# Minibinder design against a Mytilinidiaceae RapZ C-terminal domain-containing protein

Target sequence: MYGFNPPPRRRPRPRLLLFTYASAHTPHHTPFSAHFRVPVLSLLDVSRCRVPPRDICATMTGLDAECRRYVFQCPRIRQIYEAGRRMVEDAVWHGAPVALGVSCGSGTHRSVSFVERMARELRGRGWEVGVVHLDIGRGR

Starting binder: MNEDLKPKIENKKAFAALSEEQQEEALRQFYELAEEVGDFAIESGAVFVVDVDGVSIPFKFVPKEEANQ

Backbone model:
């Protein structure tokens, strides 16, 4: 029974968990490191970045490319994005899987746009990236 | 993992368009991701997004017994 060791499903490659949350709800969550089985490298806050136009906020989320396009017109989100990407590149190169959390007020537009963009970029570079949106489905 | 929870595919059309091998890989990634984030994220109603050959598939767990209320 023990001695079966299935082969790796893929070559060793960077593994990253990206997650989003609503900052309005998350001060009541205990540290994410108490819940996740992957070390949390950092929590980034993009709630000070430009909010998308009202019609985008009402009709779509960061899962939609149009929303992401608007969000990334903001220079501040691009600055935080570049720093966050560098941070995860350094951490993953030196170790096991890590997690990066990103928040905005509702956890649906700016933070989701941020994470979806980074996931797409790093997956295109061969990284294995898991994505979890903790609060995107919150109805009301 | 809570056996009272079942996966729900949030985009059934995209999932159905995948090959059987791709569907198996999507599910494998989903469960691996759920293991990494643990019960907290599952109980929060989180959406898990995996990628198979450039296709993003969103999943979530739904509580079977609570959903029948």

All structures and binding outcomes here were model predictions, and experiments might show something different.

## Tyrosine in place of Arg28, phenylalanine in place of Val47, tyrosine in place of Val50

Binder Val47 formed a backbone hydrogen bond with target His133 and rested against target Ile136, while Arg28 and Val50 grazed target Arg10 and Arg123, respectively. The candidate was a far poorer predicted binder than the starting design, which remained the running best. It could not be placed reliably on the target. The added rings may have crowded the interface, though none could be blamed individually.

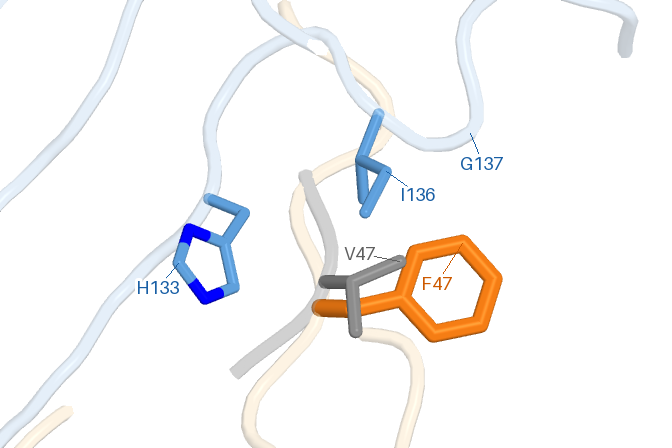
Phenylalanine in place of Val47 near target His133 and Ile136, with the old side chain gray, the new one orange and target residues blue. Each close-up shows one of several predicted models, with close polar atoms joined by dashes; the text counts only contacts that most of the models share.

## Histidine in place of Phe40, glutamate in place of Ala46 and Asp51

Binder Phe40 lay against target His29, Phe32, His35 and Leu134. Ala46 also touched that leucine, and Asp51 met target Arg123. A predicted loss followed, and the substitutions were dropped. Both glutamates kept the old contacts, but His40 reached only target His35. A smaller, more polar ring probably suited this largely hydrophobic patch less well.

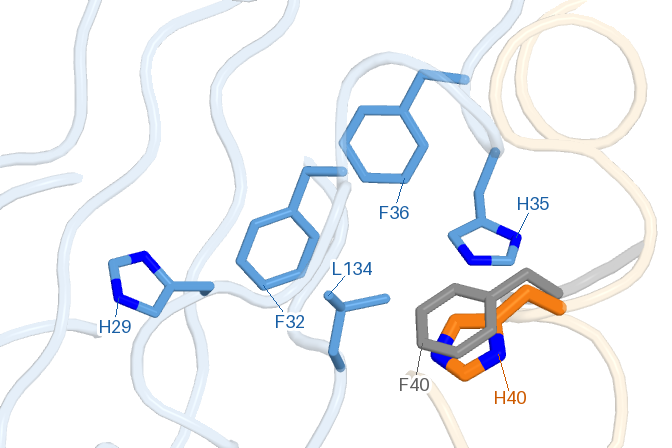
Histidine in place of Phe40, beside target His29, Phe32, His35 and Leu134.

## Aspartate in place of Glu10, alanine in place of Val37

Binder Glu10, in a loop, had no lasting target contact, whereas helical Val37 packed against target Leu17 and Phe36. This candidate was a better predicted binder and became the running best. The binder shifted on the target, with Ala37 touching only Phe36 and Asp10 still free. Alanine is small and favors helices, so it may have eased the fit, but its effect was not isolated.

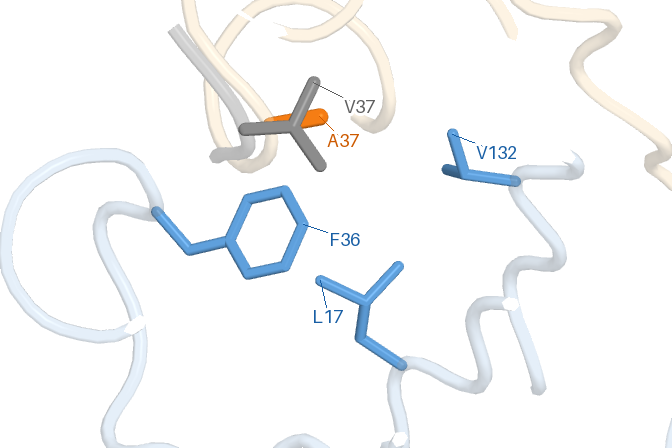
Alanine in place of Val37, with target Leu17, Phe36 and Val132.

## Aspartate in place of Asn11, proline in place of Glu20

Neither binder residue engaged the target consistently. The pair brought a predicted gain and was carried forward. The pose moved again, but neither new residue found a steady partner, so direct contacts did not explain the gain.

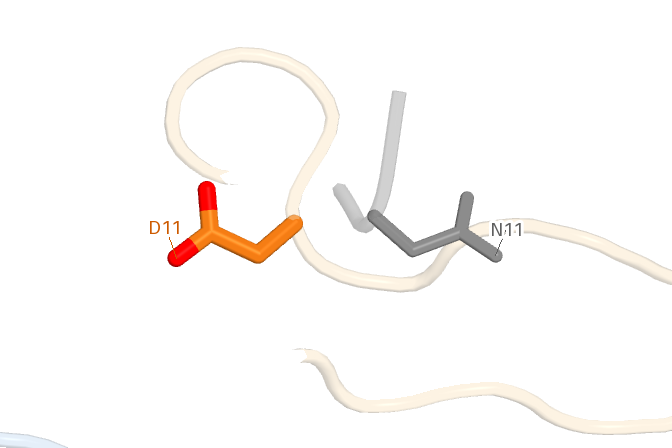
Aspartate in place of Asn11, with no target residue close enough to draw.

## Tyrosine in place of Glu32, glutamine in place of Leu33

Binder Glu32 sat near the like-charged target Glu128, and Leu33 covered target Gly130 and Val132. The result was a large predicted loss, leaving the running best unchanged. In the altered pose, neither new residue held on to the target, and binder Glu36 lost its salt bridge to target Arg15. Putting a polar amide on a nonpolar strand surface plausibly cost more than removing the repulsion saved.

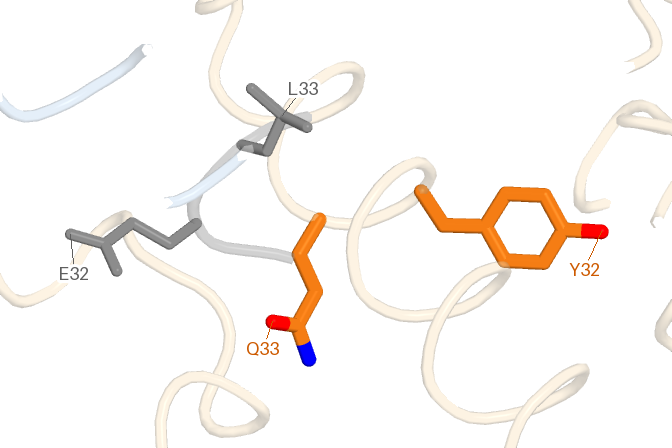
Glutamine in place of Leu33 and tyrosine in place of Glu32, with the old binder laid onto the new pose and no target residue close enough to draw.

## Aspartate in place of Glu36, alanine in place of Val50

Binder Glu36 formed a salt bridge with target Arg15, and Val50 brushed target Arg123. The candidate was set aside as a poorer predicted binder. Asp36 kept the bridge and added contacts with target Arg37 and Val38, while Ala50 lost touch. Elsewhere, binder Glu32 gained a bridge to target Arg15, but Leu33, Phe40 and Val49 lost their respective contacts with target Val132, Leu134 and Arg123. Those losses may have outweighed the additions.

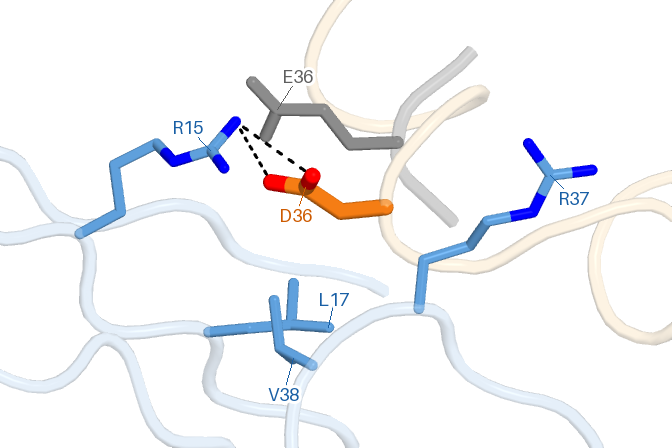
Aspartate in place of Glu36, near target Arg15, Arg37 and Val38.

## Methionine in place of Leu33, tyrosine in place of Phe40

Binder Leu33 rested on target Gly130 and Val132, and Phe40 on target Phe32, His35, Phe36 and Leu134. Predicted binding was essentially unchanged, so the running best stood. Flexible Met33 additionally reached target Leu17 and Val131, while Tyr40 retained only Phe32 and His35. The effects may have cancelled, or both substitutions may have been tolerated.

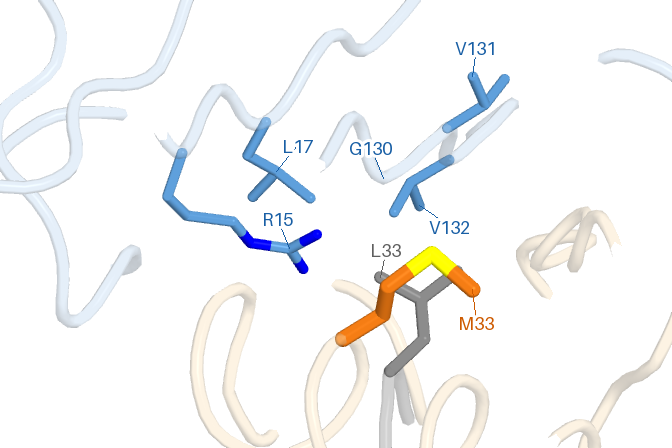
Methionine in place of Leu33, with target Leu17, Gly130, Val131 and Val132.

## Asparagine in place of Asp4, proline in place of Ile9, leucine in place of Phe59

None of these binder residues had a stable target contact. Together the substitutions gave a predicted gain, making this candidate the running best. The new residues also stayed clear of the target, but binder Glu36 regained a backbone hydrogen bond with target Arg37 and packing against target Val38. Any benefit was presumably indirect, perhaps through the binder's fold.

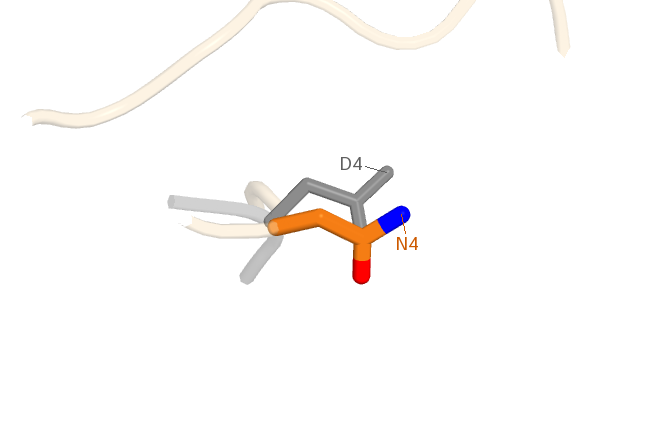
Asparagine in place of Asp4, with no target residue near enough to show.

## Phenylalanine in place of Leu33, tyrosine in place of Asp51

Binder Leu33 touched target Gly130 and Val132, and Asp51 leaned on target Arg123. A much poorer predicted binder resulted and was discarded. Phe33 contacted target Val129 and Gly130, leaving Val132, and Tyr51 stayed on Arg123. The rigid ring may have fitted poorly at position 33, and removing a negative charge beside an arginine could also have hurt.

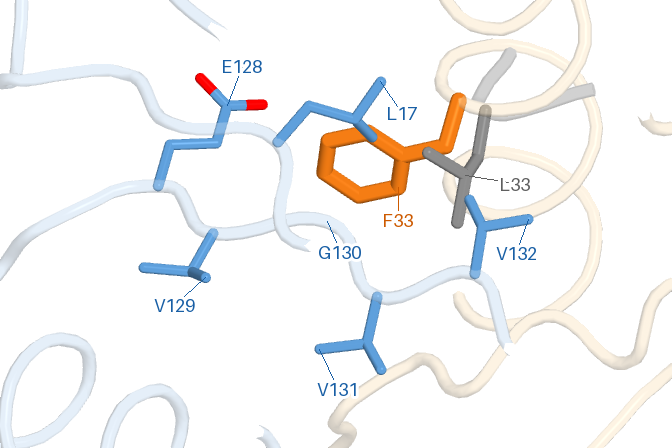
Phenylalanine in place of Leu33, near target Val129, Gly130 and Val132.

## Leucine in place of Phe40, proline in place of Ser44

Binder Phe40 packed against target Phe32, His35 and Leu134, the last of which Ser44 skimmed. These substitutions produced a predicted loss and were not kept. Leu40 no longer reached Leu134, which Pro44 still only skimmed. Tyrosine had given up that contact without a net cost, so the missing aromatic ring or proline's strain on the helix seemed likelier causes.

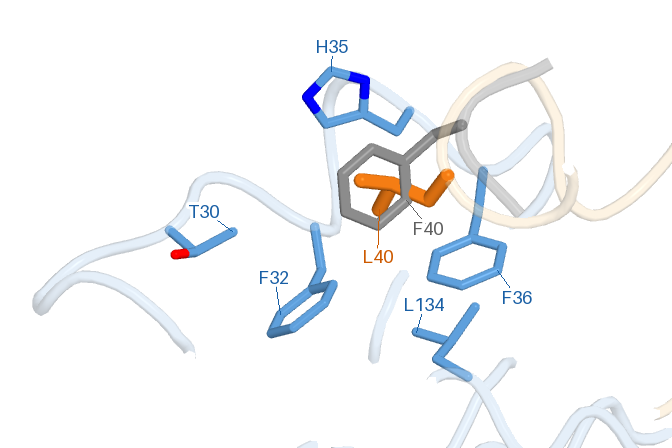
Leucine in place of Phe40, beside target Phe32, His35 and Leu134.

## Isoleucine in place of Glu35, Ala41 and Val49

Binder Glu35 held target Arg37 through a salt bridge and a backbone hydrogen bond, and Ala41 lightly touched target Val132 and Leu134. Val49 paired with target Val131, packed against it and hydrogen-bonded through its backbone to target Arg123. The candidate was a poorer predicted binder and went no further. Ile41 packed more fully and Ile49 added target His133, but Ile35 merely grazed Arg37. The extra hydrophobic contact apparently did not repay the lost charge pairing.

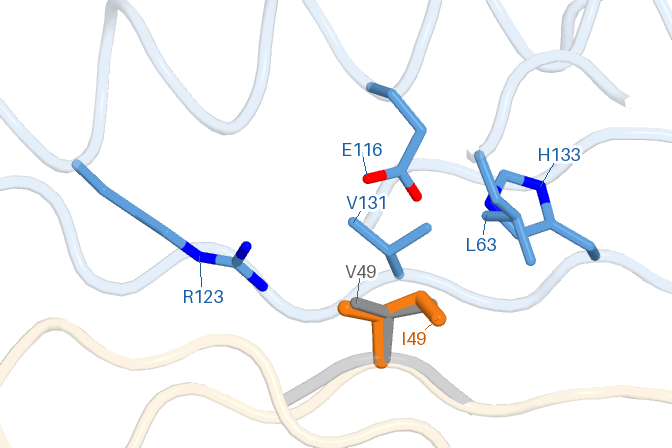
Isoleucine in place of Val49, with target Arg123, Val131 and His133.

## Tryptophan in place of Ser44, leucine in place of Phe48

Binder Ser44 made glancing contact with target Leu134, and Phe48 sat on target Val132. The running best survived, as this pair gave a predicted loss. Trp44 packed against Leu134 and hydrogen-bonded to its backbone and to target Asp135, while Leu48 kept Val132. However, binder Glu36 and Ala37 lost their contacts with target Phe36, Arg37 and Val38, suggesting that the changes in bulk unseated their helix.

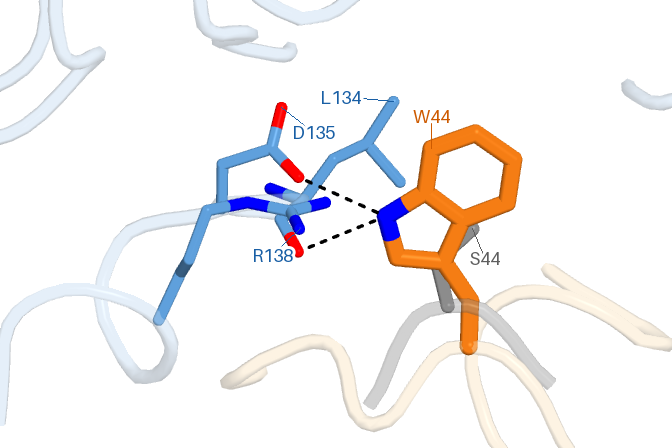
Tryptophan in place of Ser44, near target Leu134 and Asp135.

## Tyrosine in place of Phe48, alanine in place of Ser56

Binder Phe48 contacted target Val132, and Ser56 hydrogen-bonded to target Arg120. The predicted loss was large, and the candidate was rejected. No dependable pose emerged. Either burying tyrosine's hydroxyl or removing serine's could have been responsible.

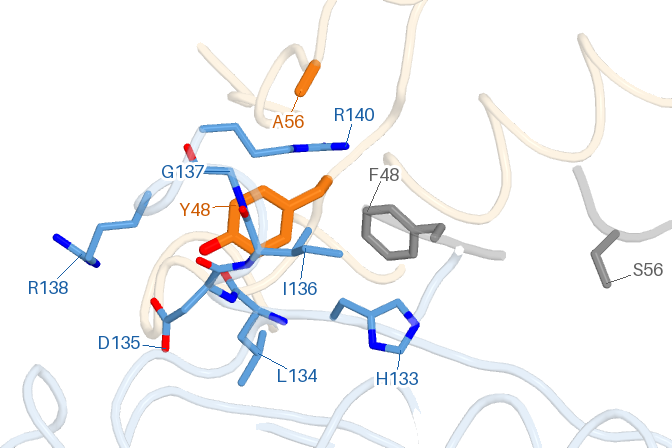
Tyrosine in place of Phe48 and alanine in place of Ser56, laid onto the earlier pose near target His133, Leu134 and Ile136.

## Glutamine in place of Glu36, glycine in place of Phe40

Binder Glu36 engaged target Arg15, Arg37 and Val38, while Phe40 covered target Phe32, His35 and Leu134. This was a poorer predicted binder, so the running best stayed. Neutral Gln36 formed no salt bridge and only brushed its target neighbors, and Gly40 had no steady contact. Losing both the charge and the ring probably loosened this side of the interface.

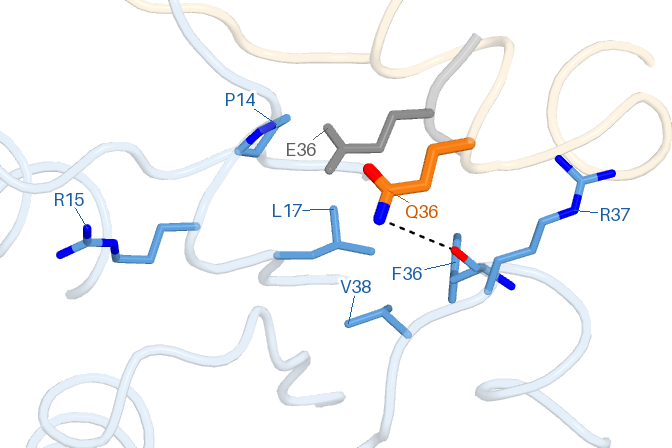
Glutamine in place of Glu36, among target Pro14, Arg15, Leu17, Phe36 and Val38.

## Methionine in place of Leu33, phenylalanine in place of Pro58

Binder Leu33 lay over target Gly130 and Val132, and Pro58 had no regular partner. The outcome was a predicted loss, and neither substitution was retained. Met33 again reached target Leu17 and Val131, and Phe58 found target Leu63. Meanwhile, binder Asp10 lost a salt bridge to target Arg140, and Val49 its bond to target Arg123. Methionine had appeared in a neutral candidate, which cast tentative suspicion on Phe58.

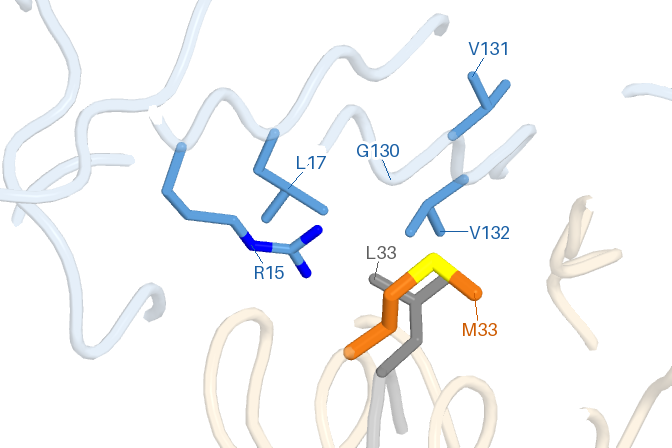
Methionine in place of Leu33, near target Arg15, Leu17, Gly130 and Val132.

## Isoleucine in place of Leu33, tyrosine in place of Val49

Binder Leu33 spanned target Gly130 and Val132, and Val49 bonded with target Val131 and Arg123. The candidate was a far poorer predicted binder and was not adopted. Ile33 touched only Gly130. Tyr49 kept Val131 and reached target Leu63 and His133 but lost Arg123, and binder Phe40 left target Leu134. Isoleucine's branching near the backbone and tyrosine's bulk may both have spoiled the fit.

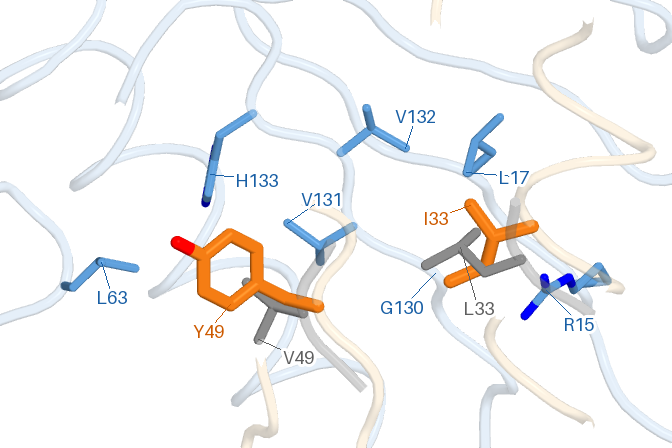
Tyrosine in place of Val49 and isoleucine in place of Leu33, with target Leu63, Gly130, Val131, Val132 and His133.

## The resulting design

Best design overall: MNENLKPKPDDKKAFAALSPEQQEEALRQFYELAEEAGDFAIESGAVFVVDVDGVSIPLKFVPKEEANQ

This design carried Asn4, Pro9, Asp10, Asp11, Pro20, Ala37 and Leu59. It was a far better predicted binder than the start, with a confidently modelled interface.

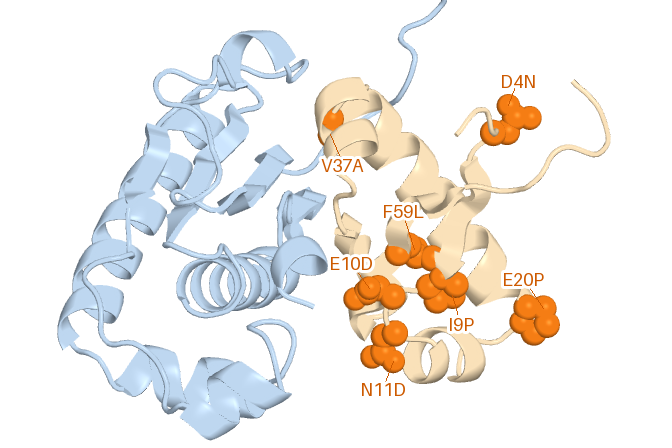
The final complex, with the target pale blue, the binder pale orange and side chains differing from the start as orange spheres.

## What the predictions favored

The predictions favored a binder strand pairing with target Val131 and His133 through compact residues, Val47 and Val49, with Phe48 on target Val132. They also favored leucine, or possibly methionine, at binder position 33 over target Gly130 and Val132, alanine at 37 against target Phe36, and phenylalanine, or possibly tyrosine, at 40 by target Phe32 and His35.

Around this core, target arginines were best met by acidic or polar binder residues: Glu35 for Arg37, Glu36 for Arg15, Asp10 for Arg140, Asp51 for Arg123 and Ser56 for Arg120.

Since substitutions were always combined, individual preferences remained inferences. The predictions argued against neutralizing the glutamates, putting large rings at binder positions 47 or 49, and placing polar, aromatic or beta-branched residues at 33. Additional contacts often accompanied predicted losses, whereas the gains came from candidates that preserved the core and mostly changed residues outside the interface.